Engineer: A tryptophan on the target sits against both helices of our 63-residue starting minibinder. The target is an RNA polymerase sigma-70 factor from Cytophagales, or possibly one domain of it.

Target sequence: MSPKSIPVQSNLNAEQKIEFLFREYYAQLCRDVNKLLRDESLSEDLVQEVFIKVWEKKNHVEVDDRFIFYLKRSCYHAALKFLSSKSYRLETETDTNVSTTDKTDDQMLATELDIKIKSAIANLPEKTQLVFTLSRYEELSYKEIALQMGLSIKAIEKHMGKALKLLKSALNEHLLSLLILSDYFL

Starting binder: MSKKEKKKERELLKKFFKAFGKIYKEFKNSDDFGDLDYEEYLEFMRRAWRKLLKKLKEAKKEE

Predicted starting complex, target first:
Amino acid sequence: MSPKSIPVQSNLNAEQKIEFLFREYYAQLCRDVNKLLRDESLSEDLVQEVFIKVWEKKNHVEVDDRFIFYLKRSCYHAALKFLSSKSYRLETETDTNVSTTDKTDDQMLATELDIKIKSAIANLPEKTQLVFTLSRYEELSYKEIALQMGLSIKAIEKHMGKALKLLKSALNEHLLSLLILSDYFL
Amino acid sequence: MSKKEKKKERELLKKFFKAFGKIYKEFKNSDDFGDLDYEEYLEFMRRAWRKLLKKLKEAKKEE
């Protein structure tokens, strides 16, 4: 069953609205965040924490497209904030942790590449970071991103151009091609 | 709402969402998860949610 349709919320109290949102969107939100984090357990923890915060402000909960987009944005923002913090810690601690594992050369290289990609995304300016992430991982068109963020399509194009320029300087051409081409073949 | 009540509510919510995440993994990994199991998953979710609300109500009475 696809949960694309939004039911009328006129008969739901705040707690029932949160139950509906969690039941219908938890799995999707976890999958969406996992596309970025590639860590299923962490993705679940972050989405769960977002729902705890939603509960703490339950008087503001709505079951509509605007609030569902807010949930998606909140989950990605939490994931990107974690990557910014974890990437910093990993770079200061990685000199010891990565070198101490019994990983093969291929596994160590894959881990280093993953850290580089995550770090490069986390170092984008906040609004640029969100625009890139929504385009790459949510498969939203520039028009949809512009509508949801209250920006013009030209502003979205500017953010994407800035993201690609900064990612190109932070990643080699091969890594950038892999990041872009996986979205291209969808 | 007191700081103690808010902290206890947050701890109950954290336990529930963590327990729910574990149960979701069991449904996701089940051979039966998919077709009919989505409706069973939804019914399980509704029952679990009612239990959470009951526990939250009980926690407020302990104040």

Analyst: That is target W55, part of a hydrophobic patch with I18, F22, F51 and I52, bordered largely by acidic residues. All structures and binding effects here are computed predictions, not measurements. Each trial makes swaps in the parent, meaning the best binder so far.

Engineer: Binder F20, in helix 1, rests against target F22. Is binding impaired by F20L?

Analyst: Not at all; predicted binding is enhanced, and this becomes the parent. Leucine still meets target F22, and the pose shifts. A smaller side chain may let the binder settle differently, but the contacts alone don't explain the gain.

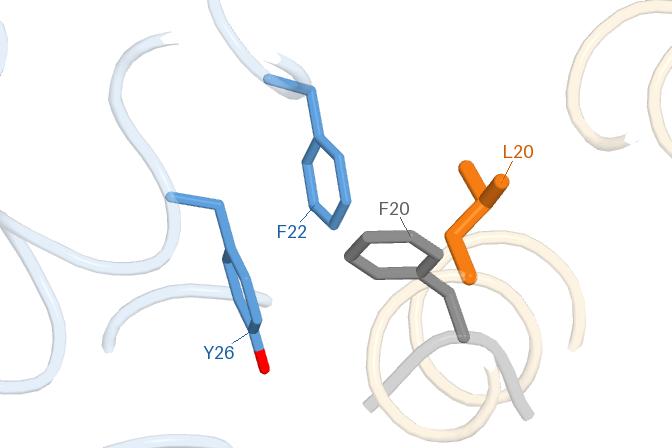
F20L beside target F22 and Y26, with the old side chain gray, the new one orange and target residues blue. The close-ups each come from a single predicted structure, whose polar contacts are dashed; some don't hold up in repeat predictions, and the text doesn't count them.

Engineer: Binder Y38, in helix 2, hydrogen-bonds to target E24. Would Y38A hurt the binder's grip?

Analyst: Yes, it would greatly weaken predicted binding, so the parent stays. Alanine makes no lasting contact, and binder M45 leaves target R23, although binder E9 gains a hydrogen bond to target W55. The tyrosine probably helps secure this end of helix 2.

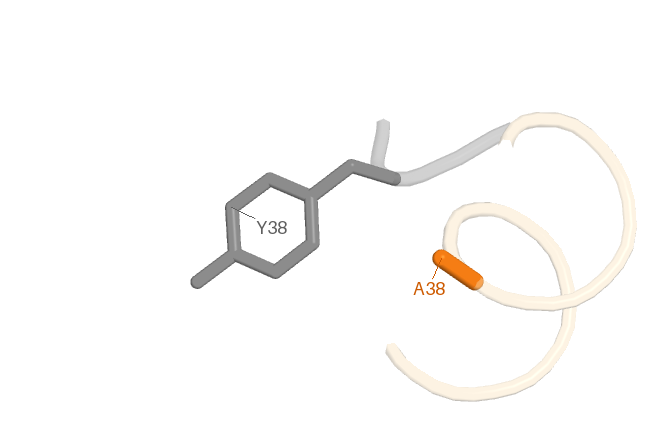
Y38A, with the old binder laid onto the new pose and no target residue near enough to draw.

Engineer: Binder A19 in helix 1 has no regular partner, Y38 bonds to target E24, and binder K57 in helix 2 forms a salt bridge with target E15. Any binding penalty from A19L/Y38F/K57R?

Analyst: Yes, a large predicted penalty, and the swaps are dropped. The variant can't be placed reliably on the target. Phenylalanine lacks the hydroxyl that bonds to target E24, which makes it a suspect, but the other swaps could also be responsible.

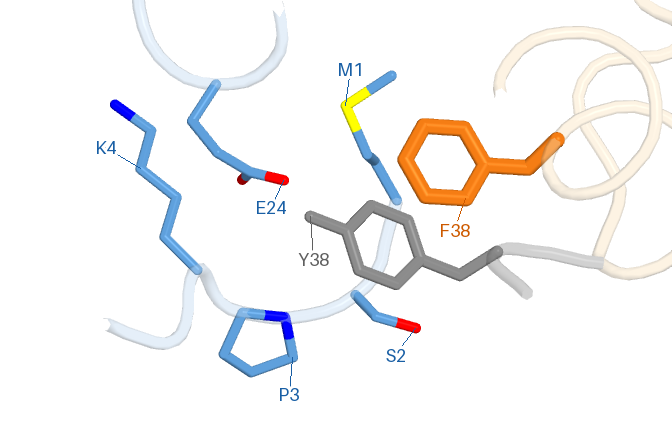
Y38F, with the variant laid onto the parent's pose, near target E24 and M1 through K4.

Engineer: Binder K14, in helix 1, lies against target I52. K14E would impair recognition of the target. True?

Analyst: True; modelled recognition is badly impaired, and we keep the parent. No trustworthy bound arrangement emerges. The likely trouble is charge reversal, which would put a carboxylate near target E49 on an already acidic surface.

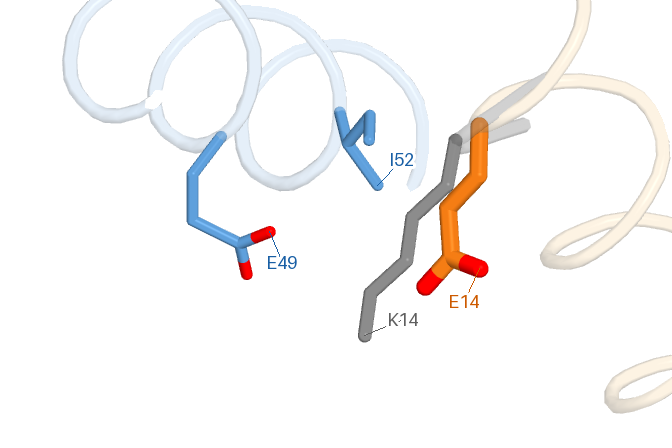
K14E with target E49 and I52.

Engineer: Binder M45, in helix 2, touches target R23. Is it correct to say that M45W outperforms the parent?

Analyst: Correct; it binds better in the prediction and becomes the parent. Tryptophan keeps the contact with target R23 and also reaches target E19 and F22. Its broad ring probably covers this stretch of helix more fully than a slender methionine can.

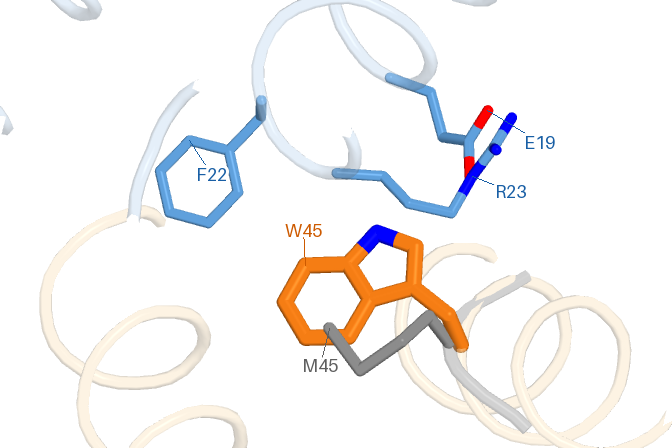
M45W with target E19, F22 and R23.

Engineer: Binder K60, late in helix 2, makes no persistent target contact. Is K60E tolerated without loss of affinity?

Analyst: Yes, with predicted affinity about unchanged, so the parent keeps K60. Glutamate finds no partner either, though binder Y41 loses a hydrogen bond to the backbone of target R23. Charge seems to matter little at this position outside the interface.

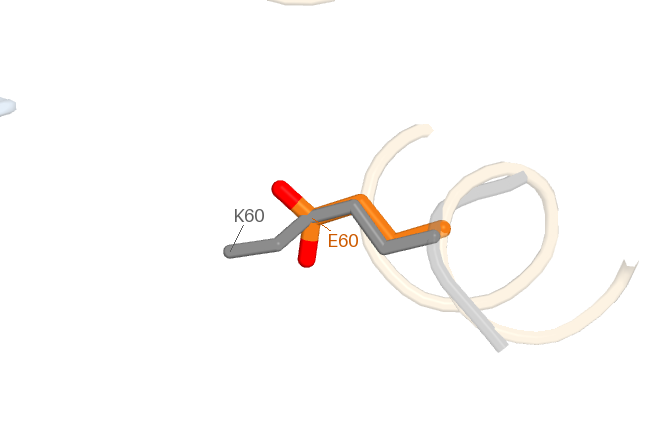
K60E, with no target residue close enough to show.

Engineer: Binder W45 spans target E19, F22 and R23. Is binding impaired by W45D?

Analyst: Yes, predicted binding is severely impaired, and W45 stays. Aspartate forms a salt bridge with target R23 but sits near the negative charge of target E19. The pose shifts: binder Y24 moves from target A27 to F22 and R23, binder F17 leaves target W55, and binder Y38 loses its bond to target E24. The salt bridge apparently can't repay the lost ring packing and added repulsion.

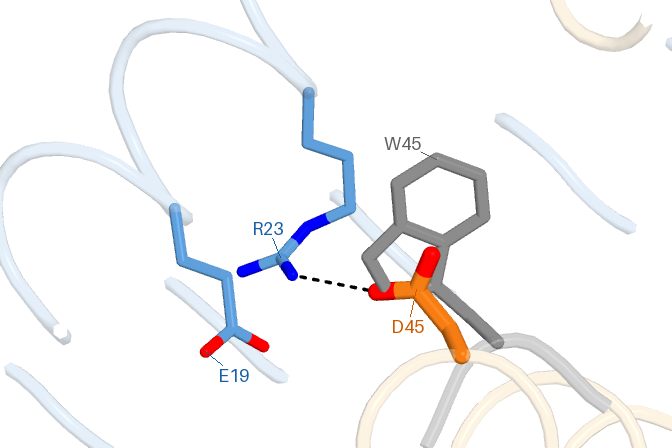
W45D with target E19 and R23, the old binder laid onto the new pose.

Engineer: Starting from that same tryptophan and its contacts, would W45N hurt the grip?

Analyst: Yes, the computed grip is far weaker, so the parent stands. Asparagine hydrogen-bonds to target E19, but the ring's packing disappears, along with binder F17's contact with target W55 and binder Y41's bond to the target backbone. Since a neutral residue also fares badly, lost surface is a likelier shared cause than charge alone.

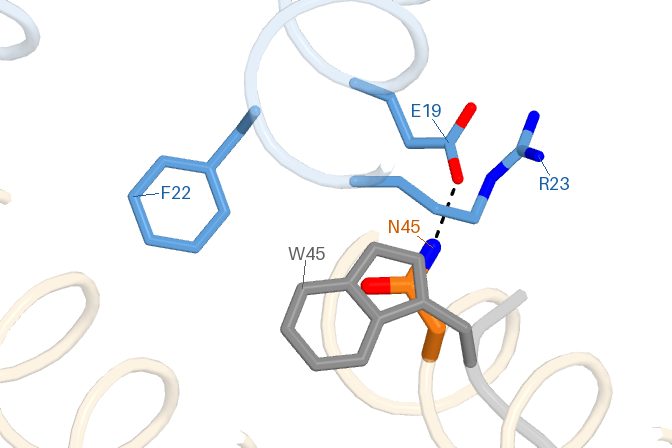
W45N with target E19, F22 and R23.

Engineer: Binder L13, in helix 1, nestles against target I52 and W55. Any binding penalty from L13K?

Analyst: Yes, a predicted penalty, and leucine stays. Lysine touches the same residues, so the contacts don't account for it. Plausibly, holding a charged group against this hydrophobic patch costs it favorable interactions with water.

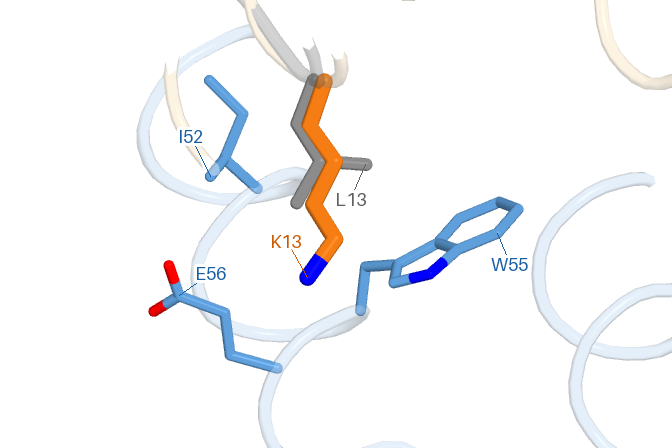
L13K with target I52, W55 and E56.

Engineer: Binder F17, in helix 1, sits among target F22, Q48, F51, I52 and W55. F17V would impair recognition. True?

Analyst: True; recognition is expected to suffer greatly, and the swap is discarded. Valine reaches only target Q48 and I52, and binder Y38 loses its bond to target E24. The short branched side chain probably can't fill the space between the target's aromatic rings.

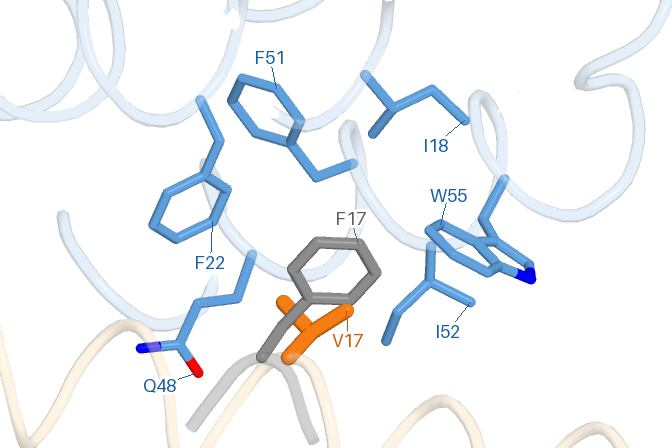
F17V with target I18, F22, Q48, F51, I52 and W55.

Engineer: In helix 1, binder K14 touches target I52, binder K18 pairs with target D45, and binder Y24 rests on target Y26 and A27. Is it correct that K14R/K18R/Y24Q outperforms the parent?

Analyst: Correct; it is predicted to bind better, and all three swaps carry forward. Binder R14 keeps target I52 and adds a salt bridge to target E49, binder R18 retains target D45, and binder Q24 hydrogen-bonds to the backbone of target A27. Elsewhere, binder K25 gains a salt bridge to target E40, binder W45 trades packing on target E19 for a hydrogen bond, and binder Y41 loses its backbone bond. Better polar pairing may explain the gain, but no single swap can take the credit.

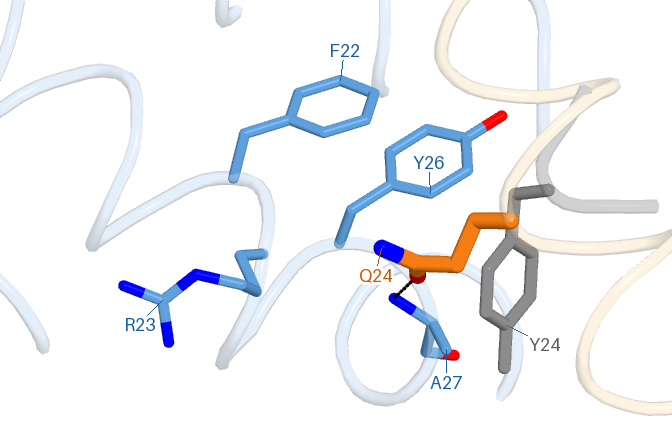
Y24Q with target F22, R23, Y26 and A27.

Engineer: Binder F17 now touches target I18 as well, while binder R18 and Q24 hold target D45 and the A27 backbone. Is F17N/R18N/Q24I tolerated without loss of affinity?

Analyst: No, predicted affinity falls sharply, and the parent remains. There is no dependable pose to read contacts from. The swaps remove an aromatic ring, a positive charge and a hydrogen-bonding amide together. F17V suggests that losing the ring could be enough, but this trial can't separate them.

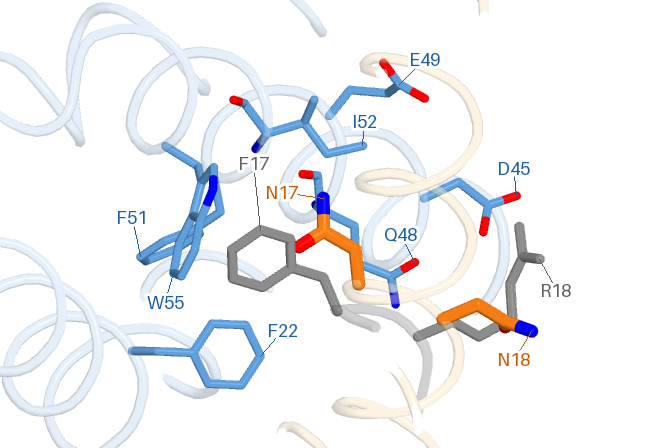
F17N and R18N, with the variant laid onto the parent's pose, near target F22, D45, F51, I52 and W55.

Engineer: Binder R10, in helix 1, forms salt bridges with target E49 and E56 and touches I52. Binder L20 meets target F22, and binder Y41 in helix 2 leans on target R23. Is binding impaired by R10Y/L20I/Y41W?

Analyst: Yes, heavily impaired in the prediction, so none is kept. Binder Y10 hydrogen-bonds to target E49 and still touches I52, but the salt bridges are gone. Binder I20 and W41 keep their predecessors' partners. Binder R14 gains target D45 and Q48, while binder F17 loses target I18 and W55, and binder K57 loses its bridge to target E15. Removing the positive charge may contribute, though the other swaps could disturb the fit too.

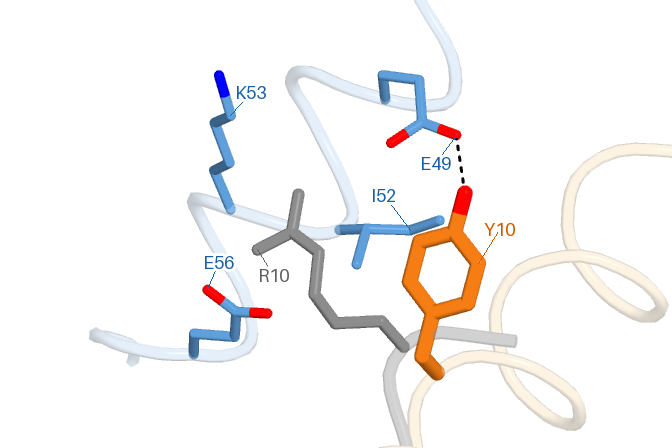
R10Y with target E49, I52, K53 and E56.

Engineer: In the parent, binder K57 forms that salt bridge with target E15. Would K57Q hurt the grip?

Analyst: No, modelled binding holds about steady, and the parent keeps K57. Glutamine only grazes target E15. The salt bridge probably adds little, as is common at interface edges where water competes for the charges.

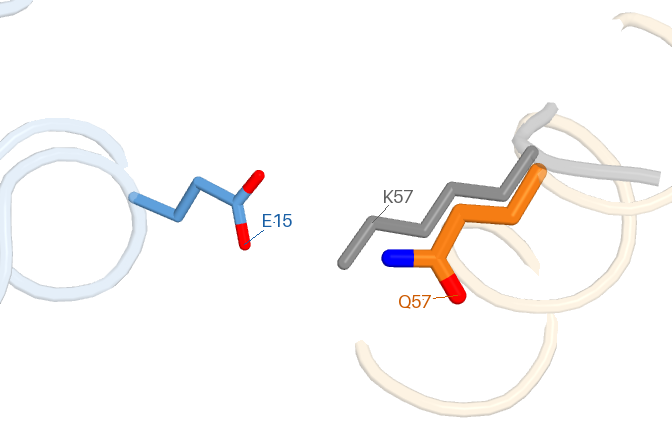
K57Q with target E15.

Engineer: Binder W45 hydrogen-bonds to target E19 and lies against target F22 and R23. Any binding penalty from W45F?

Analyst: None predicted, and no real bonus either, so W45 stays. Phenylalanine packs against the same target residues in a shifted pose, and binder Y41 regains its bond to the backbone of target R23. This suggests that an aromatic face matters more here than tryptophan's hydrogen bond.

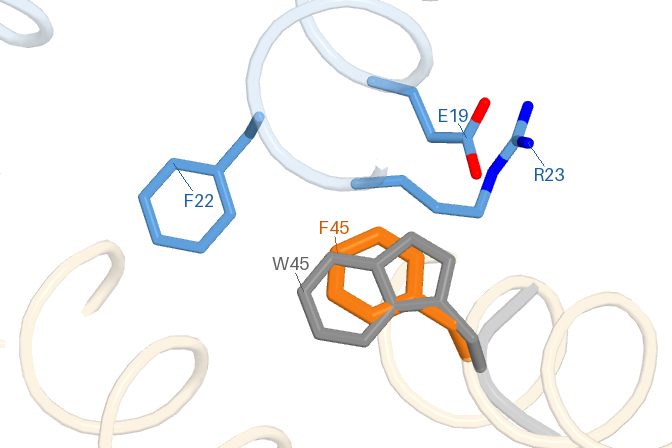
W45F with target E19, F22 and R23, the old binder laid onto the new pose.

Engineer: Which design comes out best overall?

Analyst: The one carrying K14R/K18R/F20L/Y24Q/M45W. It is predicted to bind far better than the start, with a confidently modelled interface.

Final binder: MSKKEKKKERELLRKFFRALGKIQKEFKNSDDFGDLDYEEYLEFWRRAWRKLLKKLKEAKKEE

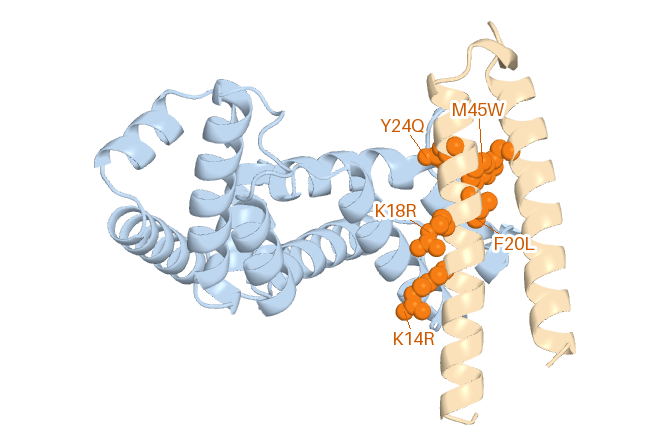
The whole final complex, with the target pale blue, the binder pale orange and side chains that differ from the start as orange spheres.

Engineer: What does this target want from a binder?

Analyst: The predictions favor a hydrophobic center: phenylalanine at binder position 17 among target F22, F51, I52 and W55, leucine at binder 13, and tryptophan or phenylalanine at binder 45 across target E19, F22 and R23. Leucine is preferred to phenylalanine at binder 20. Binder W49 and L53 also contact target W55, though no trial tests them.

Around that center, they favor positive side chains at binder 10, 14, 18 and 25, facing the acidic stretch from target E40 to E56, with only position 14 tested alone. Tyrosine at binder 38 suits target E24, and glutamine at binder 24 reaches the target backbone, though its own contribution is unknown. Binder 57 and 60 appear more forgiving. The predictions argue against shrinking binder 17 or 38, putting small polar residues at 45, placing lysine at 13, or making 14 acidic.